Scientist: The target is CatB-related O-acetyltransferase: MLYLNQKPEYSKYDIGDYTYSKVGPTIFSWNDETKLKIGKFCSLGEEVVFILGGEHRADWITTYPFNALFSEGAHITGHPSSKGDIVVGNDVWIGYQSCILSGVTIGNGAIIGAKSVVTKDVPPYAIVAGNPAKFVRYRFPQETIDKLENISWWDWDISVIKGAIPFLLSDKIDEFFSSPEKEST

The starting minibinder is: GKTPYLDVSSDEEVELLRRVGAKVARSMGKRLFGRRARVDGAEEVHLYFVPEDAGDDDDGEPVLVLRR

In silico complex, binder last:
């Protein structure tokens, strides 16, 4: 299985190490100005979609792209539009068939439920789901979220991360953050 | 490879990273060693995983650099 940043079709995007998907996401892009950034250690489900723009103007009289299809409108700009870059943090799980819209930032450790349409920013370690996606809950209390953000284990050297696997693949959060003296007796 | 840098905002964050780092080092049969440094006016803590019997003057590369 190849990581996304090792596949030629994704080489123009800023995708962190170890982010993987069995098939790879579909990315709809209209220009080189709107960027997609995905952090490290993300798990992308099959048929995930990132939409970097192409937003017809709901606030204009028509949503029809006369400026792309008719010479009479070819000089008019601003349609379609984009709400800006999509930024996905580290250690994010994006579920099967989810769609992420332009301008969205997804925080570290967030979970996007399967078949969700994400239209707004997702805080770190939040779980969201649905169309449009709504907040479900945080994975952990805020104190724990702060500690995980502070240590930023996804930025550690890979040899250190491998040594941490017995902790990372567990629910023993208190042991992970406790003082060594407290745990040995 | 390049040594990772983390921006830290407090001594509490440094201590948290040292605690977690020490646990990871121990799981690998090593110990954590930290060295303070001042680079370009910024205070840094350089963290190393060293053999348990090594001294504080290990000349290896740090596994992580914390920057205040």
């Amino acid at each position: 299985m190849l990581y996304l940043n090792q596949k030629p079709e994704y080489s123009k995007y800023d995708i962190g190490d170890y982010t993987y998907s069995k098939v790879g996401p579909t990315i709809f892009s209209w220009n080189d100005e709107t960027k997609l950034k995905i952090g490290k250690f993300c798990s992308l489900g099959e048929e995930v979609v990132f939409i970097l723009g192409g937003e017809h103007r709901a606030d204009w009289i028509t949503t029809y792209p006369f400026n792309a299809l008719f010479s009479e409108g070819a000089h008019i700009t601003g349609h379609p539009s984009s709400k800006g870059d999509i930024v996905v943090g580290n250690d994010v799980w994006i579920g099967y068939q989810s769609c992420i819209l332009s301008g969205v930032t997804i925080g570290n450790g967030a979970i996007i439920g399967a078949k969700s349409v994400v239209t707004k920013d997702v805080p770190p370690y939040a779980i969201v789901a649905g169309n449009p996606a709504k907040f479900v809950r945080y994975r952990f209390p805020q104190e724990t979220i702060d500690k995980l953000e502070n240590i930023s284990w996804w930025d550690w050297d890979i040899s250190v991360i491998k040594g941490a696997i017995p902790f990372l693949l567990s629910d023993k959060i208190d042991e992970f953050f406790s003082s060594p003296e407290k745990e040995s007796t | 490879g390049k040594t990772p840098y983390l921006d830290v905002s407090s001594d509490e964050e440094v201590e948290l990273l040292r605690r977690v780092g020490a646990k990871v080092a121990r799981s690998m049969g090593k110990r954590l060693f930290g060295r303070r440094a001042r680079v370009d006016g910024a205070e840094e803590v350089h963290l190393y995983f060293v053999p348990e019997d090594a001294g504080d003057d290990d000349d290896g590369e740090p596994v992580l650099v914390l920057r205040r």

Colleague: Every structure and every effect on binding here is computed rather than measured.

Scientist: What does the first step, R19N+V24I+A42G, do?

Colleague: In the binder's first helix, R19 hydrogen-bonds to the backbone of target F177 and touches S179, while V24 rests against target V160, G163 and A164. A42 makes no lasting contact. Computed binding hardly changes, so the starting design remains the baseline. N19 trades the hydrogen bond for contact with target P180, and I24 adds target W156, but binder P4 and L6 lose contacts. Gains and losses may cancel.

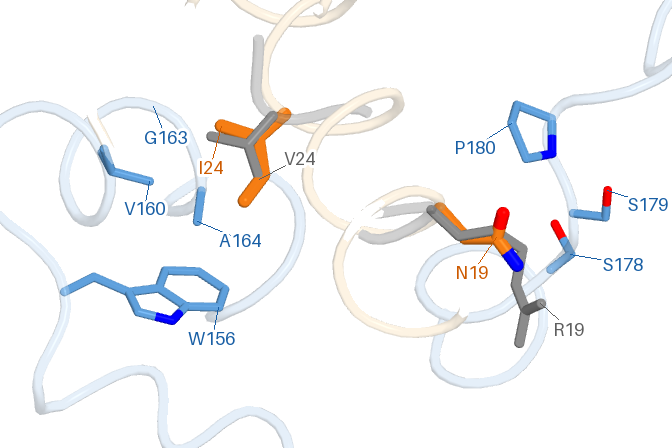
V24I and R19N near target W156, V160, S179 and P180, with old side chains gray, new ones orange and target residues blue. In every panel, a dashed line is a polar contact in that particular model; the description keeps to bonds found in a majority of the models.

Scientist: And V24L alone, beside target V160, G163 and A164?

Colleague: It is predicted to bind far worse, and no reliable complex emerges. Since isoleucine seems tolerated, shape probably matters: valine and isoleucine branch next to the backbone, whereas leucine branches farther out, where it may crowd the target.

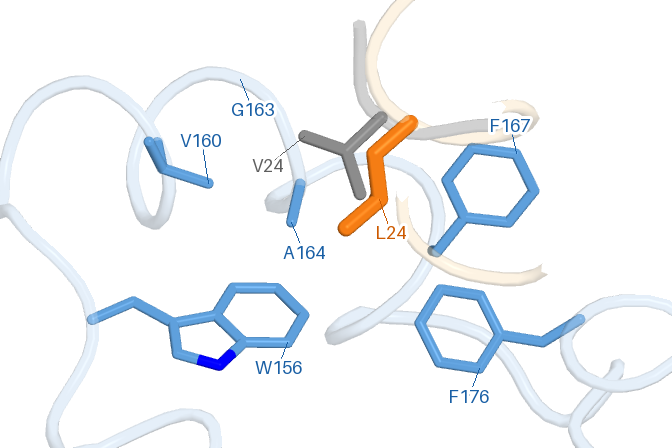
V24L beside target W156, V160, G163 and A164.

Scientist: How about E13H+L16I+K23W?

Colleague: E13 touches target N150, and L16 meets target K147, I151 and F177. K23 lies against target F167 and F176 and hydrogen-bonds to S178 and the E175 backbone. This variant comes out behind in the prediction, with its placement uncertain. Tryptophan cannot reproduce lysine's flexible, charged tip, but any of the three mutations could contribute.

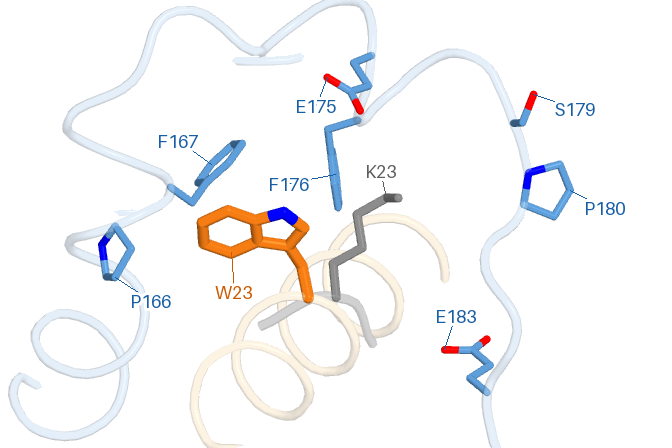
K23W near target F167, E175 and F176.

Scientist: What happens with P4T?

Colleague: P4, in the binder's first strand, sits against target D155, W156 and D157. Computed binding goes up sharply, and this becomes the baseline. T4 hydrogen-bonds to the target backbone at D155 and D157, and the backbone of binder K2 also bonds to D157, though binder L6 loses its contacts. Unlike proline, threonine has a backbone NH and a hydroxyl, which likely suit this stretch of accessible target backbone.

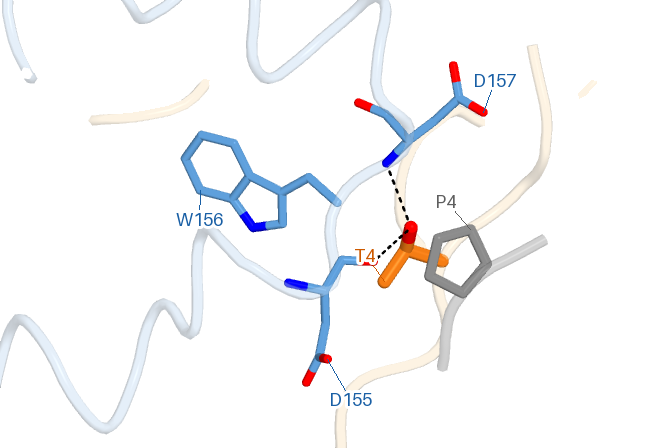
P4T alongside target D155, W156 and D157.

Scientist: With T4 in place, what does R19N+L47F+E61R do?

Colleague: Only R19 has steady contacts, at target F177, S178 and S179. Predicted binding is about the same, so the baseline stays. N19 keeps the bond to the F177 backbone and adds target P180. Elsewhere, binder R26 forms a salt bridge with target E183, perhaps offset by binder V63 and L64 losing touch with target V160 and W156.

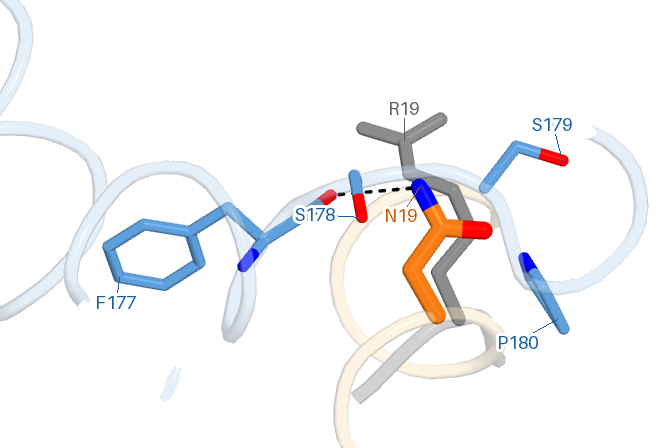
R19N next to target F177, S178, S179 and P180.

Scientist: And R19N+G21M+F33R?

Colleague: R19 starts with those same contacts, while G21 in the helix and F33 in the second strand have no steady ones. The combination is a better predicted binder, and all three mutations enter the baseline. M21 reaches target W156 and V160, although binder L64 loses W156. N19 retains the backbone bond, and R33 stays off the interface. Methionine covering a hydrophobic patch is a plausible explanation, but no variant isolates it.

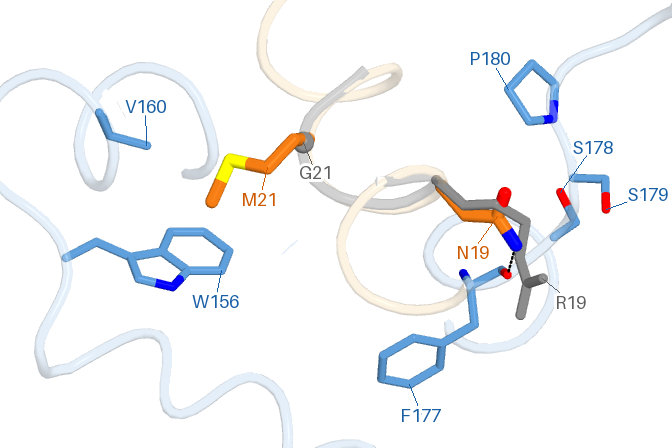
R19N and G21M with target W156, V160, F177 and P180.

Scientist: Where does L16Y+V63M land?

Colleague: L16 contacts target K147, I151 and F177, and V63, in the fourth strand, touches target V160. The pair is predicted to weaken binding. M63 still meets V160, but Y16 loses I151. A rigid ring may fit there less well than leucine, though the methionine could also be responsible.

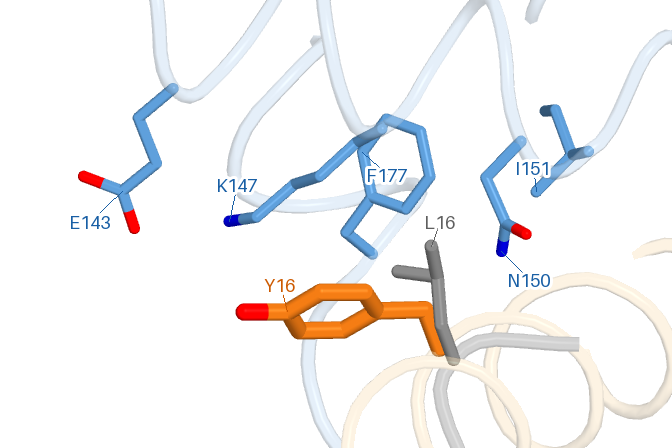
L16Y near target K147, I151 and F177.

Scientist: What about K23E+F49I?

Colleague: K23 lies along target F167 and F176 and bonds to E175 and S178. F49, in the third strand, touches target V160. Computed binding goes down steeply, leaving no trustworthy arrangement to inspect. Glutamate cannot donate lysine's hydrogen bonds and may be repelled by target E175. Losing the ring at binder position 49 could add to the cost.

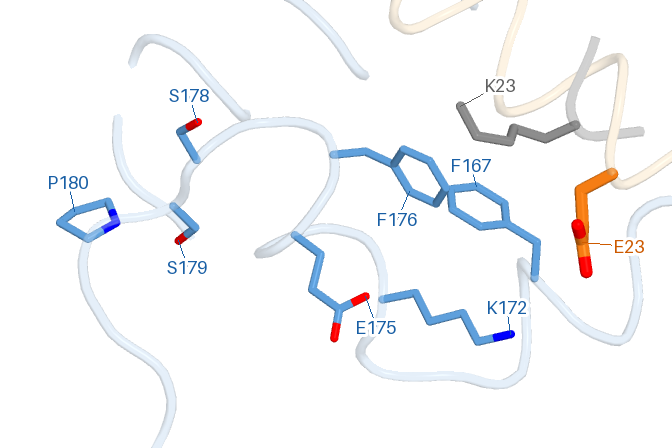
K23E beside target F167, E175, F176 and S178.

Scientist: How does T4S+N19F+V20A fare?

Colleague: T4 bonds to the target backbone at D155 and D157, and N19 does so at F177. V20 nestles among target I151, W156, F176 and F177. The result is a poorer predicted binder. S4 preserves threonine's contacts, but F19 lacks the hydrogen bond, A20 no longer reaches I151 or W156, and binder K23 loses a bond to target S178. That points toward the helix mutations, without separating them.

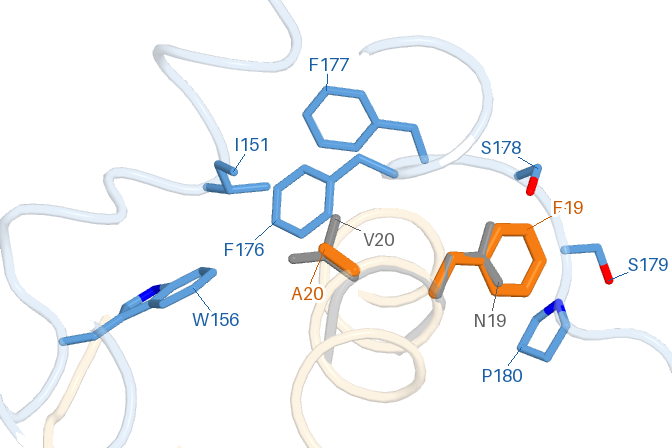
N19F and V20A among target I151, W156, F176, F177 and P180.

Scientist: And V20F+K23L?

Colleague: Both old residues touch target F176, V20 within that hydrophobic cluster and K23 beside its polar partners. This step comes out far behind in the prediction, with no dependable binding geometry. Phenylalanine may overfill the valine's space, and leucine's side chain cannot form hydrogen bonds.

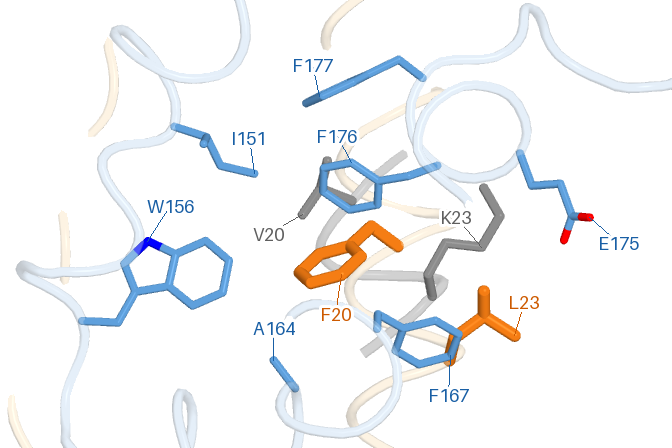
V20F and K23L near target I151, W156, F167 and F176.

Scientist: What does R26L do?

Colleague: In the baseline, R26 only grazes target P180. Computed binding is essentially unchanged, and the mutation is not kept. L26 has no persistent contact, which suggests this helix position contributes little.

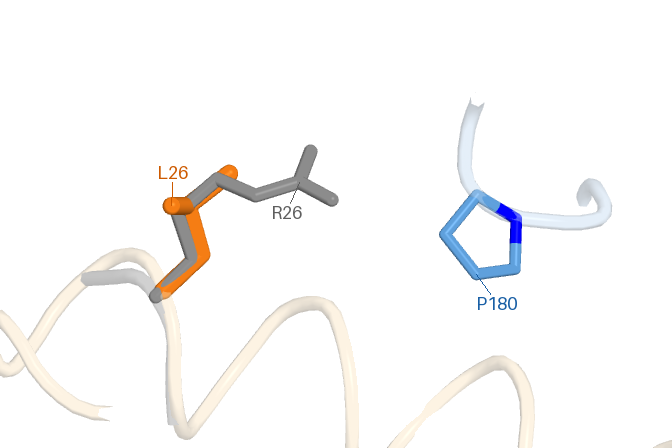
R26L near target P180.

Scientist: How about L16F+K23L?

Colleague: L16 leans on target K147, I151 and F177, while K23 combines contact with target F167 and F176 with bonds to E175 and S178. The variant is predicted to bind much worse. Both new residues keep the packing partners, but the lysine's hydrogen bonds vanish. Binder N19 also loses its hold on target F177 and S178, as does binder E13 on target N150. Hydrophobic contact alone seems insufficient at position 23, although F16 may share the blame.

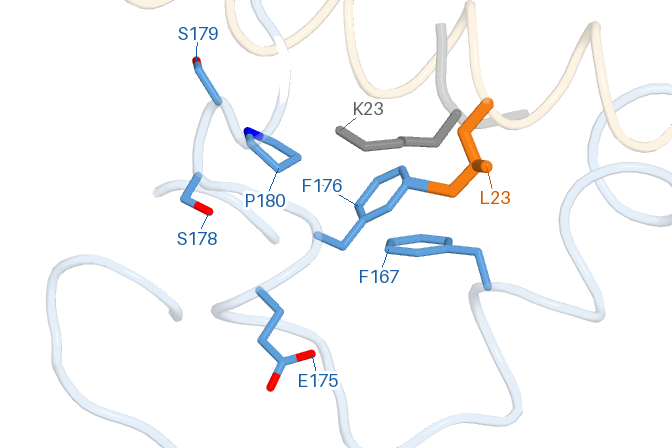
K23L against target F167, E175, F176 and S178.

Scientist: What comes of S27L?

Colleague: S27, farther along the helix, hydrogen-bonds to the backbone of target G163. The prediction stays roughly level, so the baseline keeps serine. L27 gives up that bond and settles against target P166 and F167, while binder V24 loses target V160. The new packing may just compensate.

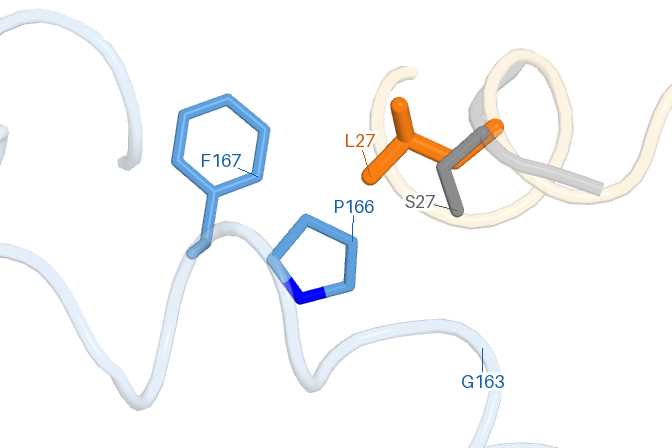
S27L beside target G163, P166 and F167.

Scientist: And L16A+L17F+K23M?

Colleague: Both leucines touch target I151, with L16 also reaching K147 and F177, and K23 bonds to target E175 and S178. Together these mutations are predicted to weaken binding greatly, and the modelled complex is too uncertain to show why. Alanine removes hydrophobic surface, phenylalanine adds bulk and methionine lacks lysine's amine, so each is a possible cause.

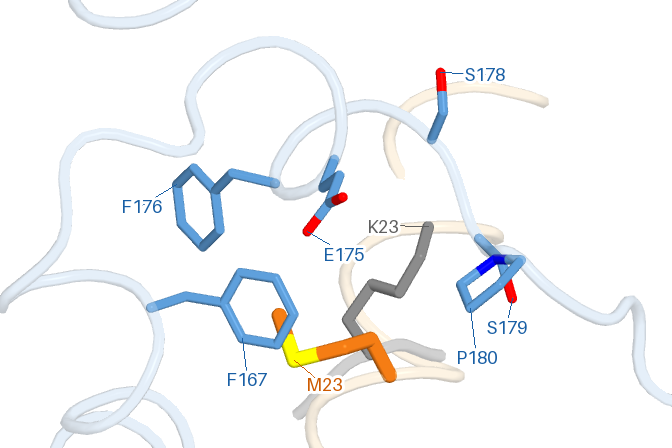
K23M near target F167, E175, F176 and S178.

Scientist: What does L17N+S27T do?

Colleague: L17 touches target I151, and S27 bonds to the backbone of target G163. The pair comes out ahead in the prediction and becomes the baseline. N17 hydrogen-bonds to target N150, which also gains a bond from binder E13 and contact with binder L16. T27 keeps the G163 bond and adds target F167. Binder V24 now reaches target W156, while T4 loses its bond to target D157. Threonine may combine serine's bonding with some of leucine's packing, but the polar network around N150 could matter just as much.

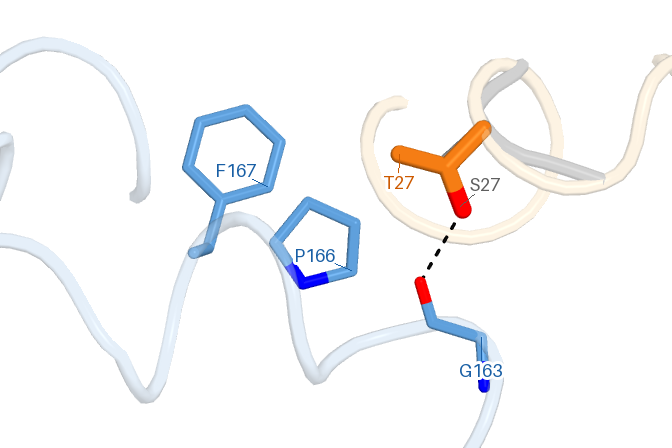
S27T beside target G163, P166 and F167.

Scientist: Which design ranks best overall?

Colleague: The one carrying P4T+L17N+R19N+G21M+S27T+F33R. It is predicted to bind far better than the start, with a confidently modelled interface. Its sequence is: GKTTYLDVSSDEEVELNRNVMAKVARTMGKRLRGRRARVDGAEEVHLYFVPEDAGDDDDGEPVLVLRR

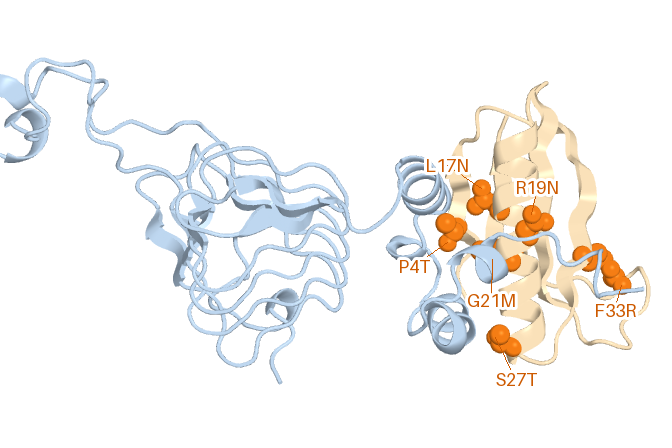
The whole final complex, with the target pale blue, the binder pale orange and side chains that differ from the start as orange spheres.

Scientist: So what does this target want from a binder?

Colleague: The predictions favor a helix with a closely fitted hydrophobic face: binder L16, V20, M21 and V24 against the surface formed by target I151, W156, V160, F176 and F177. Around that face they favor hydrogen bonds, especially to the target backbone. The clearest case is threonine instead of proline at binder position 4, beside target D155. The best design also pairs N17 with target N150, N19 with target F177 and T27 with target G163. Binder K23 supplies both kinds of contact, lying against the target's aromatic rings while bonding to E175 and S178.

The predictions disfavor leucine at position 24. They also disfavor every variant that replaces K23, L16 or V20, though those mutations always come with others, so their individual costs remain uncertain.